# Mutating a nanobody against a ChrR cupin-like domain protein

The target is a ChrR cupin-like domain protein from Gammaproteobacteria: MIIPFMKENIKWSKTPFSGVEFCWLSEKTENGRTAILKFDDHAELPLHNHPGWEQIYVLEGRLQINSEIYKTNDFALIEGKTDHSILALEPSKYITISQIEGVNIIE

The starting binder is a nanobody of 118 residues: EVQLVESGGGLVQPGGSLRLSCTASGMRSRYNIMGWYRQAPGNQRELAATILSDGDTDYADSVKGRFTISRDKNTVYLQMNSLKPEDTAVYYCHLDLGMGPYEPDDYWGQGTQVTVSS

This is the structural model for those sequences.
Amino acid sequence: MIIPFMKENIKWSKTPFSGVEFCWLSEKTENGRTAILKFDDHAELPLHNHPGWEQIYVLEGRLQINSEIYKTNDFALIEGKTDHSILALEPSKYITISQIEGVNIIE
Amino acid sequence: EVQLVESGGGLVQPGGSLRLSCTASGMRSRYNIMGWYRQAPGNQRELAATILSDGDTDYADSVKGRFTISRDKNTVYLQMNSLKPEDTAVYYCHLDLGMGPYEPDDYWGQGTQVTVSS
């Protein structure tokens, strides 16, 4: 069974973080859940972690994740419980797959 | 546990003003979206205004210039001026604690009736 999601069905939902919006591309499954994120110029996610791994594939723009800069077609596997922050250095988009629901913001 | 306490609805004449308030408690993080949605009889619930925890606001076109959303930490206010009969609806406080695609977590108030009538 193939469950399609076509780009014209993207509807951006707000996050609590100014300039950061997202759309679910899949339902939650045993294999994780996929979303696309959109960052305005210099929008950011604060330092946080997740209980499971996260995989990030950059679709466009430039994003700083901790000390490294990721651009179009770059990829990061973030192991579970790894602290990371994300800053858009220009308008950016990425796909993320999250293994398990949950977030812990480091304040 | 998360709780939302709403107040401020009522009956008002056209051109009048009302101020709604909603206080959220029991949240584990200061990062959230608060806002007001409204639902007139026979209609779908629609967004009126939102405010992020950093103060950024957004408004439906139908209320722009007449409604002002503001917040003081975990209390959100909706100042409704120049009220029209078409603003008659149940107004629902909404709290979104979801951290984008990482954890869905949102809550709704019980609703407050606003009636604008001669």
């Amino acid at each position: 069974m193939i469950i399609p999601f076509m780009k014209e069905n993207i509807k951006w939902s707000k996050t609590p973080f100014s300039g950061v919006e997202f759309c679910w591309l899949s339902e939650k499954t045993e294999n994780g859940r996929t979303a696309i994120l959109k960052f305005d110029d210099h929008a950011e996610l604060p330092l946080h972690n997740h209980p499971g791994w996260e995989q990030i594939y950059v679709l466009e723009g430039r994003l700083q994740i901790n000390s490294e800069i990721y651009k179009t077609n770059d990829f990061a596997l973030i192991e579970g419980k790894t602290d990371h922050s994300i800053l858009a250095l220009e308008p950016s988009k990425y796909i993320t797959i999250s293994q398990i629901e949950g977030v812990n913001i480091i304040e | 546990e998360v709780q939302l306490v709403e107040s401020g609805g009522g009956l008002v004449q056209p051109g009048g003003s009302l101020r709604l308030s909603c206080t959220a408690s029991g949240m584990r993080s200061r990062y959230n979206i608060m806002g007001w949605y409204r639902q007139a009889p026979g209609n779908q619930r629609e967004l009126a205004a939102t405010i992020l925890s950093d103060g950024d606001t957004d408004y439906a076109d139908s209320v722009k210039g007449r409604f002002t959303i503001s917040r003081d930490k975990n209390t959100v206010y909706l100042q409704m001026n120049s009220l029209k009969p078409e603003d008659t609806a149940v107004y629902y406080c909404h709290l979104d604690l979801g951290m984008g695609p990482y954890e869905p977590d949102d809550y709704w108030g019980q609703g407050t009736q606003v009636t604008v009538s001669s």

The site combines target strands, bearing Phe22, Trp24, Ala35, Leu37 and Glu54, with loops that include Lys14 to Ser18 and Ile100 to Glu107. The nanobody's first two binding loops, CDR1 and CDR2, meet the target's loops, while CDR3 also reaches the strands. Numbering is sequential along each chain and follows no antibody scheme.

All structures and binding outcomes here are computed predictions, not assay results. Each round mutates the template, the best nanobody so far.

Round 1. With leucine 52 to proline and glycine 100 to threonine, predicted affinity declines sharply. In the template, Leu52 rests against target Pro16 and Ser18, while Gly100 grazes target Thr15, Pro16 and Phe22. The variant cannot be placed reliably. Proline may distort CDR2, but the two mutations cannot be judged separately.

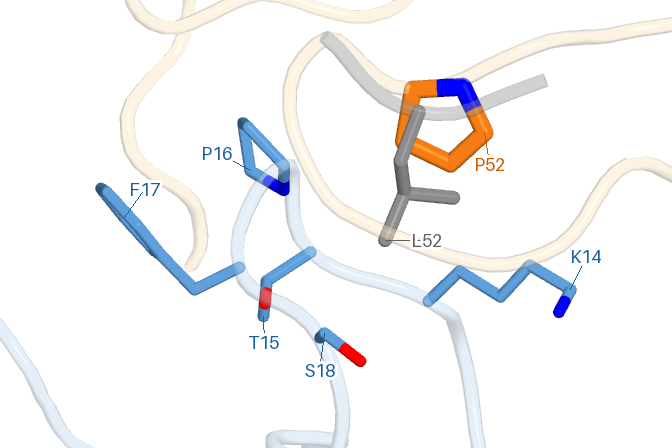
Leucine 52 to proline beside target Lys14 to Ser18, with the old side chain gray, the new one orange and target residues blue. Only one of the repeated predictions is pictured each time, with dashes for its possible hydrogen bonds; only those that persist from model to model count as bonds in the text.

Round 2. Arginine 30 to tyrosine gives a binder predicted to be looser than the template. Arg30 in CDR1 forms a salt bridge with target Glu107. Tyrosine cannot supply the positive charge, which probably explains the loss, although the variant's own contacts are uncertain.

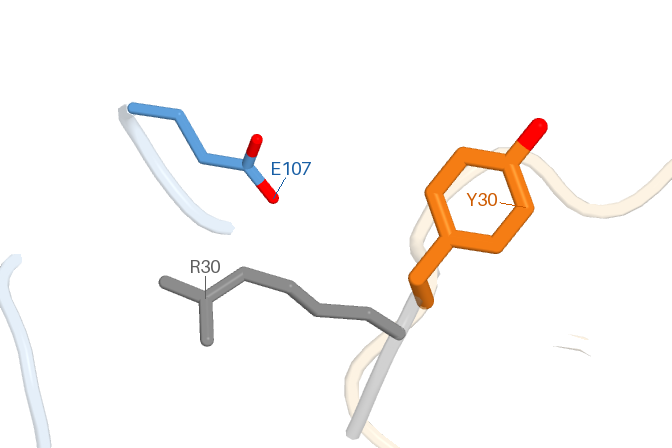
Arginine 30 to tyrosine, with target Glu107.

Round 3. In silico, serine 29 to lysine with glycine 100 to serine should lower affinity. Both original residues make only glancing contact, Ser29 with target Ile105, and no dependable model of the new complex emerges. The contacts do not explain this result.

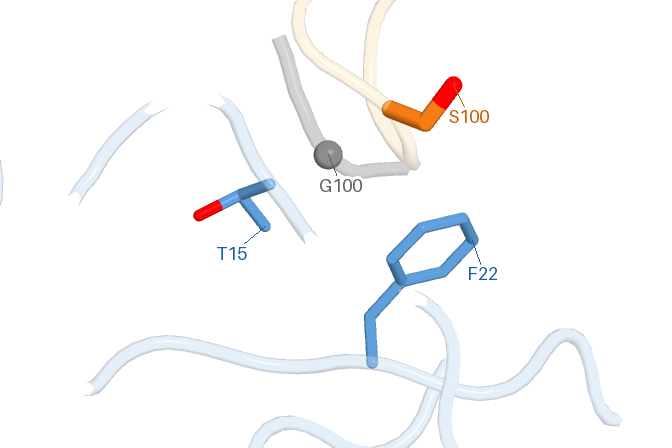
Glycine 100 to serine, with target Thr15 and Phe22.

Round 4. With tyrosine 31 to asparagine, isoleucine 33 to leucine and leucine 52 to phenylalanine, computed affinity falls steeply. The template's Tyr31 lies against target Phe17, Pro46 and Ile105, while its Ile33 and Leu52 both meet target Pro16. Removing an aromatic ring from a nonpolar patch is a plausible cost, but three mutations and an uncertain binding geometry leave the cause open.

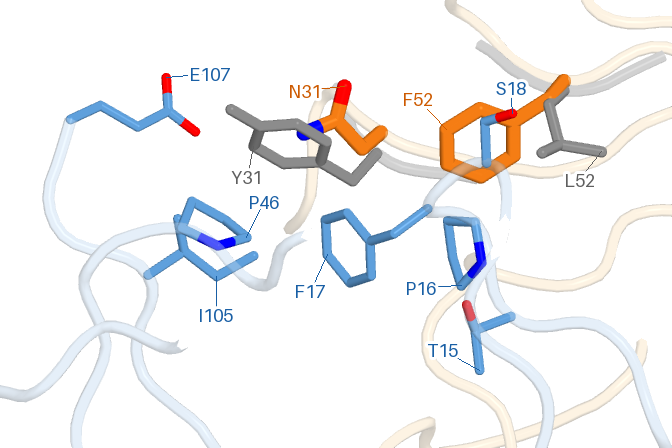
Tyrosine 31 to asparagine and leucine 52 to phenylalanine, laid onto the template's pose near target Pro16, Phe17, Pro46 and Ile105.

Round 5. Isoleucine 33 to tryptophan with threonine 50 to arginine is expected to bind far more loosely. The binder's Ile33 fits against target Lys14, Thr15 and Pro16, and its Thr50 brushes the same lysine. The variant finds no convincing placement. Tryptophan may crowd this loop, and arginine may repel the lysine.

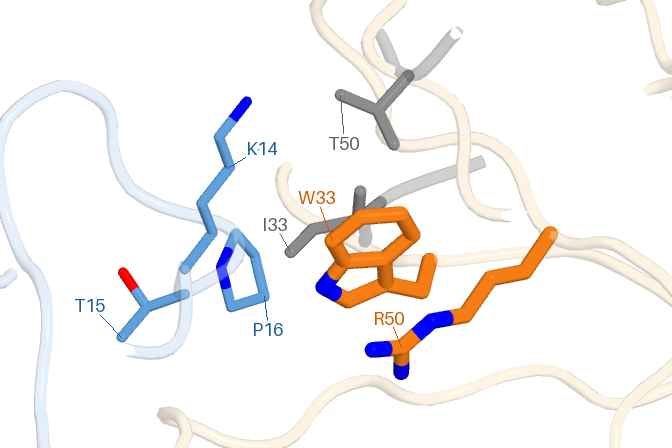
Isoleucine 33 to tryptophan and threonine 50 to arginine, with target Lys14, Thr15 and Pro16.

Round 6. By calculation, tyrosine 31 to valine, methionine 99 to histidine and glycine 100 to tryptophan should greatly lower affinity. The binder's Tyr31 and Met99 both cover target Phe17 and Ile105, whereas its Gly100 makes little contact. Shrinking one covering residue and making the other more polar may undermine that packing, though the new arrangement is unresolved.

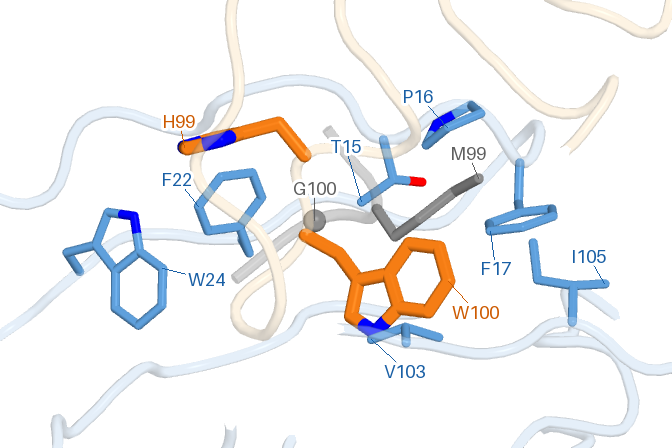
Methionine 99 to histidine and glycine 100 to tryptophan, with target Phe17, Phe22, Val103 and Ile105.

Round 7. For the glycine 100 to tyrosine variant, predicted affinity holds steady. Where glycine only skims the surface, tyrosine meets target Leu45 and hydrogen bonds to target Glu54. The binder's Tyr102 gains contact with target Ile100 but loses its backbone hydrogen bond to target Gly102. A large residue evidently fits, but gains and losses seem to cancel. The starting design remains the template.

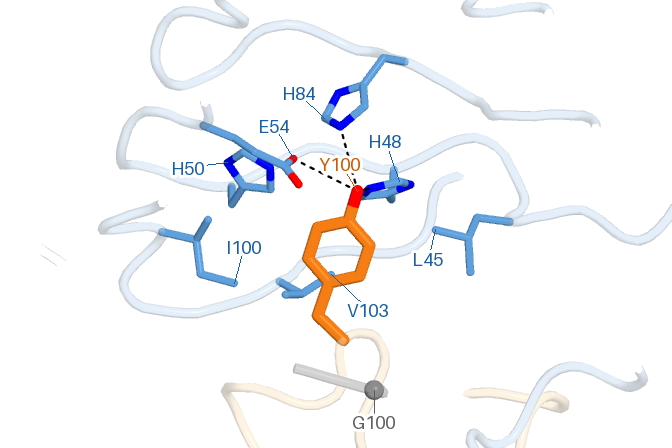
Glycine 100 to tyrosine, with target Leu45, Glu54 and Ile100.

Round 8. Isoleucine 33 to valine is modelled as a looser binder. Valine is one carbon smaller and may fill the space against target Lys14, Thr15 and Pro16 less well. The modelled complex is too uncertain to confirm this, but the position appears sensitive to small changes.

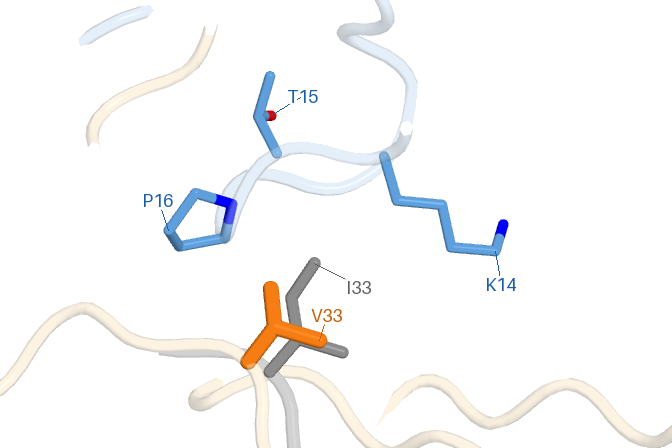
Isoleucine 33 to valine, with target Lys14, Thr15 and Pro16.

Round 9. In silico, threonine 50 to isoleucine with aspartate 58 to leucine should reduce affinity. Asp58 in CDR2 forms a salt bridge with target Lys14, which the binder's Thr50 lightly touches. The variant has no trustworthy pose, but two nonpolar replacements would presumably leave the lysine without its charged partner.

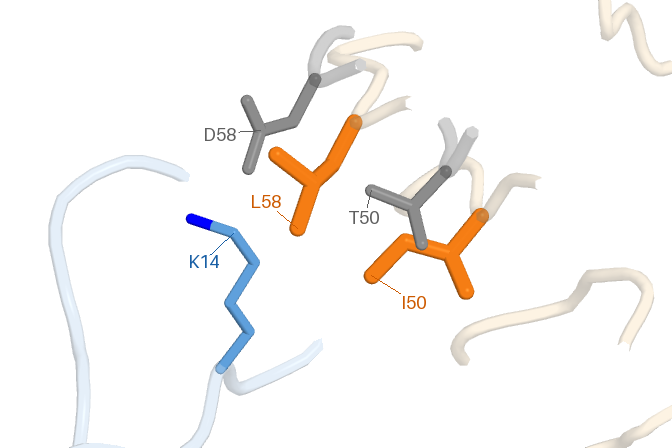
Aspartate 58 to leucine and threonine 50 to isoleucine, with target Lys14.

Round 10. With asparagine 32 to isoleucine, methionine 99 to tryptophan and tyrosine 102 to histidine, computed affinity declines. The binder's Asn32 hardly meets the target, but its Met99 covers nonpolar residues, and its Tyr102 lies against target His50 and hydrogen bonds to target Glu54. Histidine may be too short for that bond. Without a reliable structure, no single mutation can be blamed.

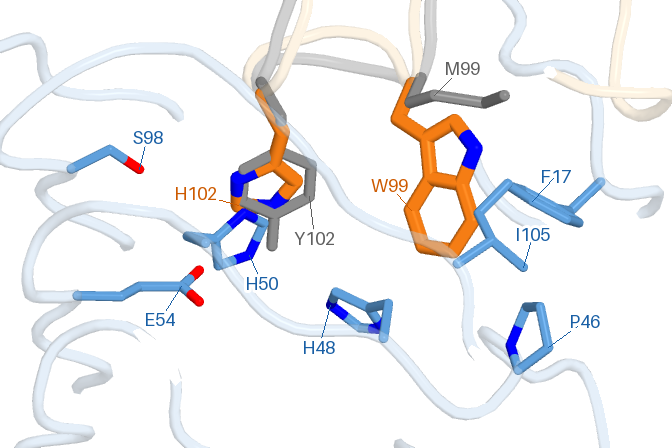
Methionine 99 to tryptophan and tyrosine 102 to histidine, with target Phe17, His50, Glu54 and Ile105.

Round 11. Serine 29 to asparagine with aspartate 54 to glutamate is predicted to bind more tightly. Asn29, like serine, only brushes target Ile105. The longer glutamate in CDR2 reaches the backbone of target Ser18 and forms a hydrogen bond, while the binder's Asp56 replaces its Leu52 in packing against that serine. The bond may help, although neither mutation is tested alone. Both enter the template.

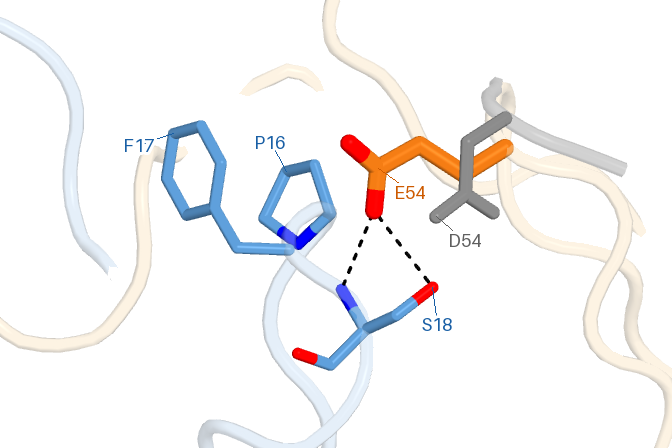
Aspartate 54 to glutamate, with target Pro16, Phe17 and Ser18.

Round 12. According to the model, glutamate 103 to asparagine should lower affinity. Glu103 in CDR3 rests on target Gly102 and hydrogen bonds to the backbone of target Val103; asparagine bonds to target Glu101 instead. The binder's Tyr102 gains nonpolar contacts but loses its hydrogen bond to target Glu54, and its Tyr31 leaves target Pro46. The cost may therefore be partly indirect.

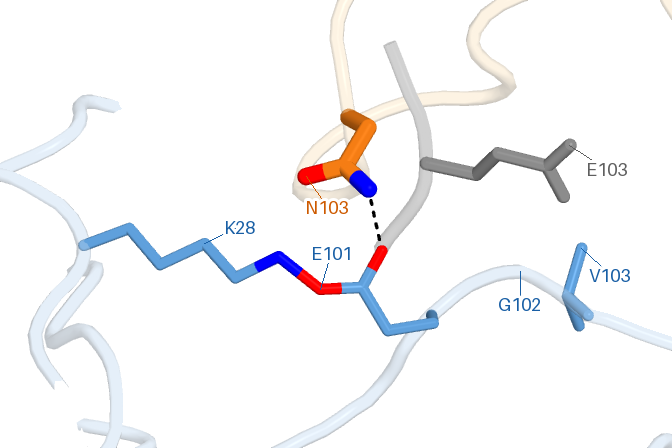
Glutamate 103 to asparagine, with target Glu101, Gly102 and Val103.

Round 13. For the serine 53 to phenylalanine variant, predicted affinity drops. Either side chain only grazes target Pro16, and the binder's Glu54 gains contact with target Phe17. These contacts offer no clear reason for the decline.

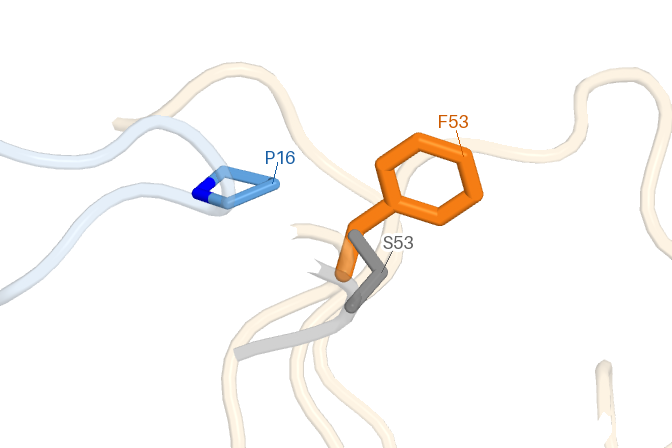
Serine 53 to phenylalanine, with target Pro16.

Round 14. Methionine 99 to valine with glutamate 103 to glutamine is expected to bind on a par with the template, which is retained. Valine keeps the contacts with target Phe17, Val103 and Ile105. Glutamine stays on target Gly102 but loses the backbone hydrogen bond, and the binder's Tyr31 again leaves target Pro46. Tolerance of these losses suggests that the bond from binder Tyr102 to target Glu54 is the more important loss in round 12.

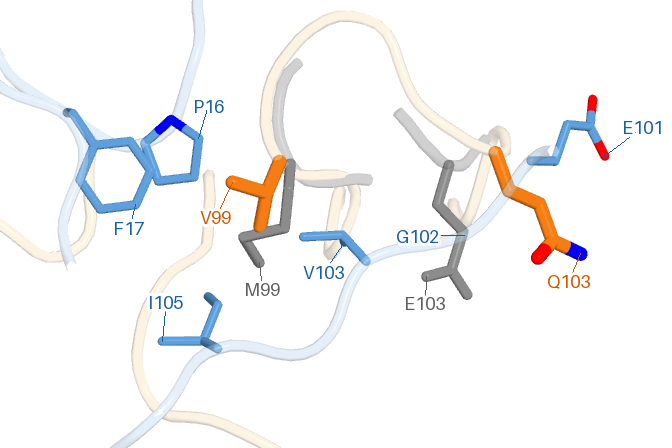
Methionine 99 to valine and glutamate 103 to glutamine, with target Phe17, Gly102, Val103 and Ile105.

Round 15. In silico, isoleucine 33 to leucine should raise affinity. Leucine touches the same target residues, Lys14 to Pro16, but contacts shift elsewhere. The binder's Leu52, Asp96 and Met99 gain packing on target Ser18, Pro16 and Leu45, respectively, while its Glu54 loses the hydrogen bond, and its Asp56 the packing, at that serine. Different branching may let the loops settle better, so the decline in round 4 probably involves the accompanying mutations. Leu33 is carried forward.

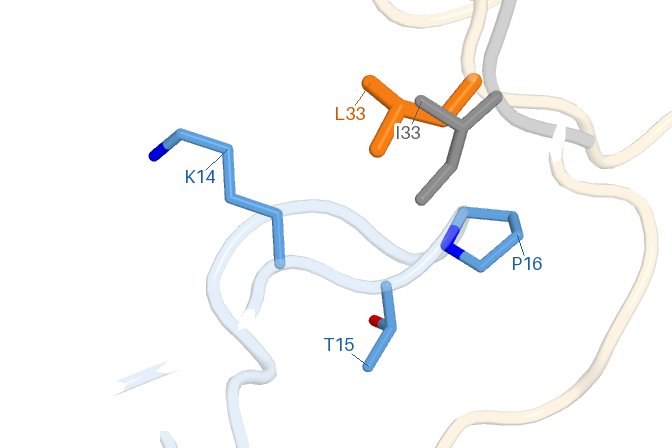
Isoleucine 33 to leucine, with target Lys14, Thr15 and Pro16.

Round 16. With glutamate 54 to aspartate, leucine 97 to asparagine and proline 104 to glutamate, computed affinity improves. Binder positions 54 and 97 make little contact before or after. Pro104 lies against target Glu101, whereas its replacement packs against target Trp24 and hydrogen bonds to it. The binder's Met99 leaves target Ile105, and its Tyr102 exchanges target Leu37 and His50 for Ile100. Pairing a carboxylate with tryptophan's ring NH is a plausible gain, though it is not isolated. All three mutations join the template.

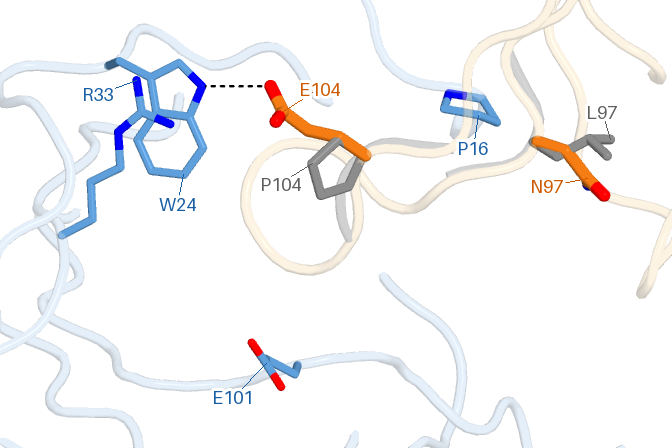
Proline 104 to glutamate and leucine 97 to asparagine, with target Pro16, Trp24, Arg33 and Glu101.

Round 17. Asparagine 29 to phenylalanine, leucine 52 to tyrosine and tyrosine 102 to valine give a binder predicted to be far looser. Phe29 gains packing on target Val103 and Ile105, and the new tyrosine hydrogen bonds to target Lys14. Valine touches target His50 and Val103 but cannot make the old tyrosine's hydrogen bonds to target Glu54 and Tyr94. That loss may outweigh the added contacts.

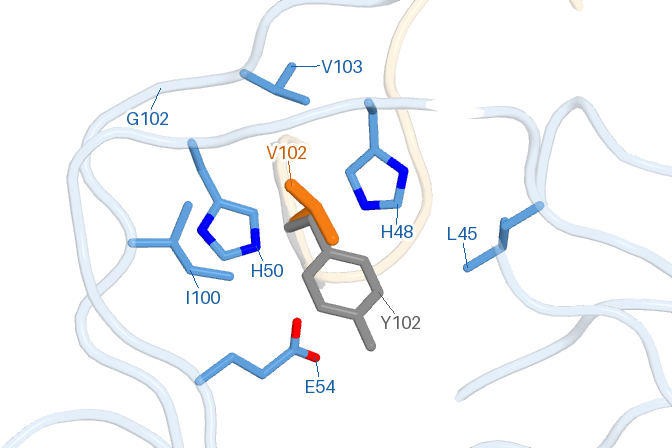
Tyrosine 102 to valine, with target Leu45, His50, Glu54 and Val103.

Round 18. By calculation, methionine 99 to leucine with proline 101 to leucine should lower affinity greatly. Leu99 keeps target Phe17 and Val103 and gains Ile105, but gives up methionine's reach to target Leu45, Pro46 and His48. Leu101 retains proline's contacts except target Ala35. The binder's Tyr102 shifts from target Glu54 to His48 and His50. Proline's rigidity or methionine's flexible reach may help to position CDR3.

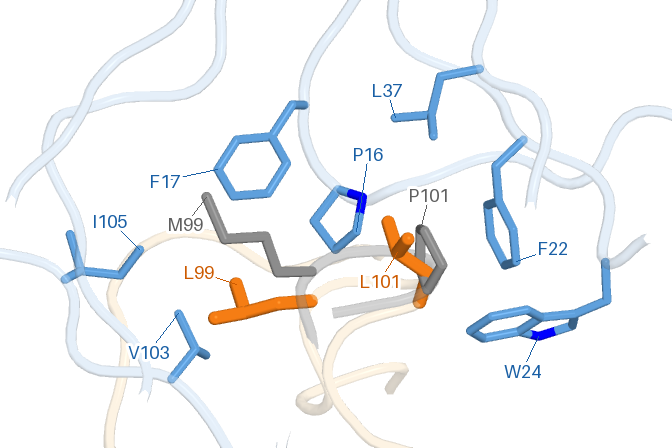
Methionine 99 to leucine and proline 101 to leucine, with target Phe17, Phe22, Trp24 and Leu37.

The best design is the template from round 16: EVQLVESGGGLVQPGGSLRLSCTASGMRNRYNLMGWYRQAPGNQRELAATILSDGDTDYADSVKGRFTISRDKNTVYLQMNSLKPEDTAVYYCHLDNGMGPYEEDDYWGQGTQVTVSS

It carries serine 29 to asparagine, isoleucine 33 to leucine, leucine 97 to asparagine and proline 104 to glutamate, with position 54 back at aspartate. It is predicted to bind far better than the starting design, and its interface is modelled with confidence.

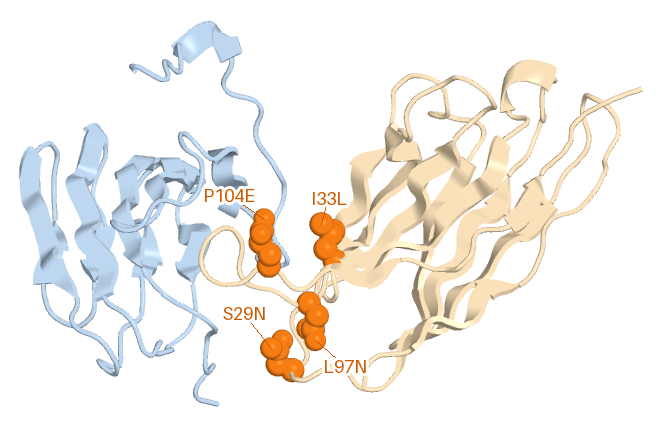
The final complex, with the target pale blue, the binder pale orange and side chains that differ from the start as orange spheres.

Along the target's loops, the predictions favor a close nonpolar fit supported by complementary charges. The binder's aromatic Tyr31 covers target Phe17, Pro46 and Ile105, and its Leu52 meets target Pro16 and Ser18. At binder position 33, leucine is preferred to isoleucine, and isoleucine to valine. An acidic residue at 58 pairs with target Lys14. Arginine is favored over tyrosine at 30, although its salt bridge is not among the final contacts.

In CDR3, the predictions favor a nonpolar residue such as methionine at 99, proline at 101 against target Phe22, Trp24, Ala35 and Leu37, and tyrosine at 102 bonded to target Glu54 and Tyr94. Glutamate or glutamine appears to suit position 103, and glutamate at 104 offers a partner for target Trp24. The changes to avoid are phenylalanine at 53, removal of the binder's charged partners for the target, and any mutation that breaks the hydrogen bond from binder Tyr102 to target Glu54.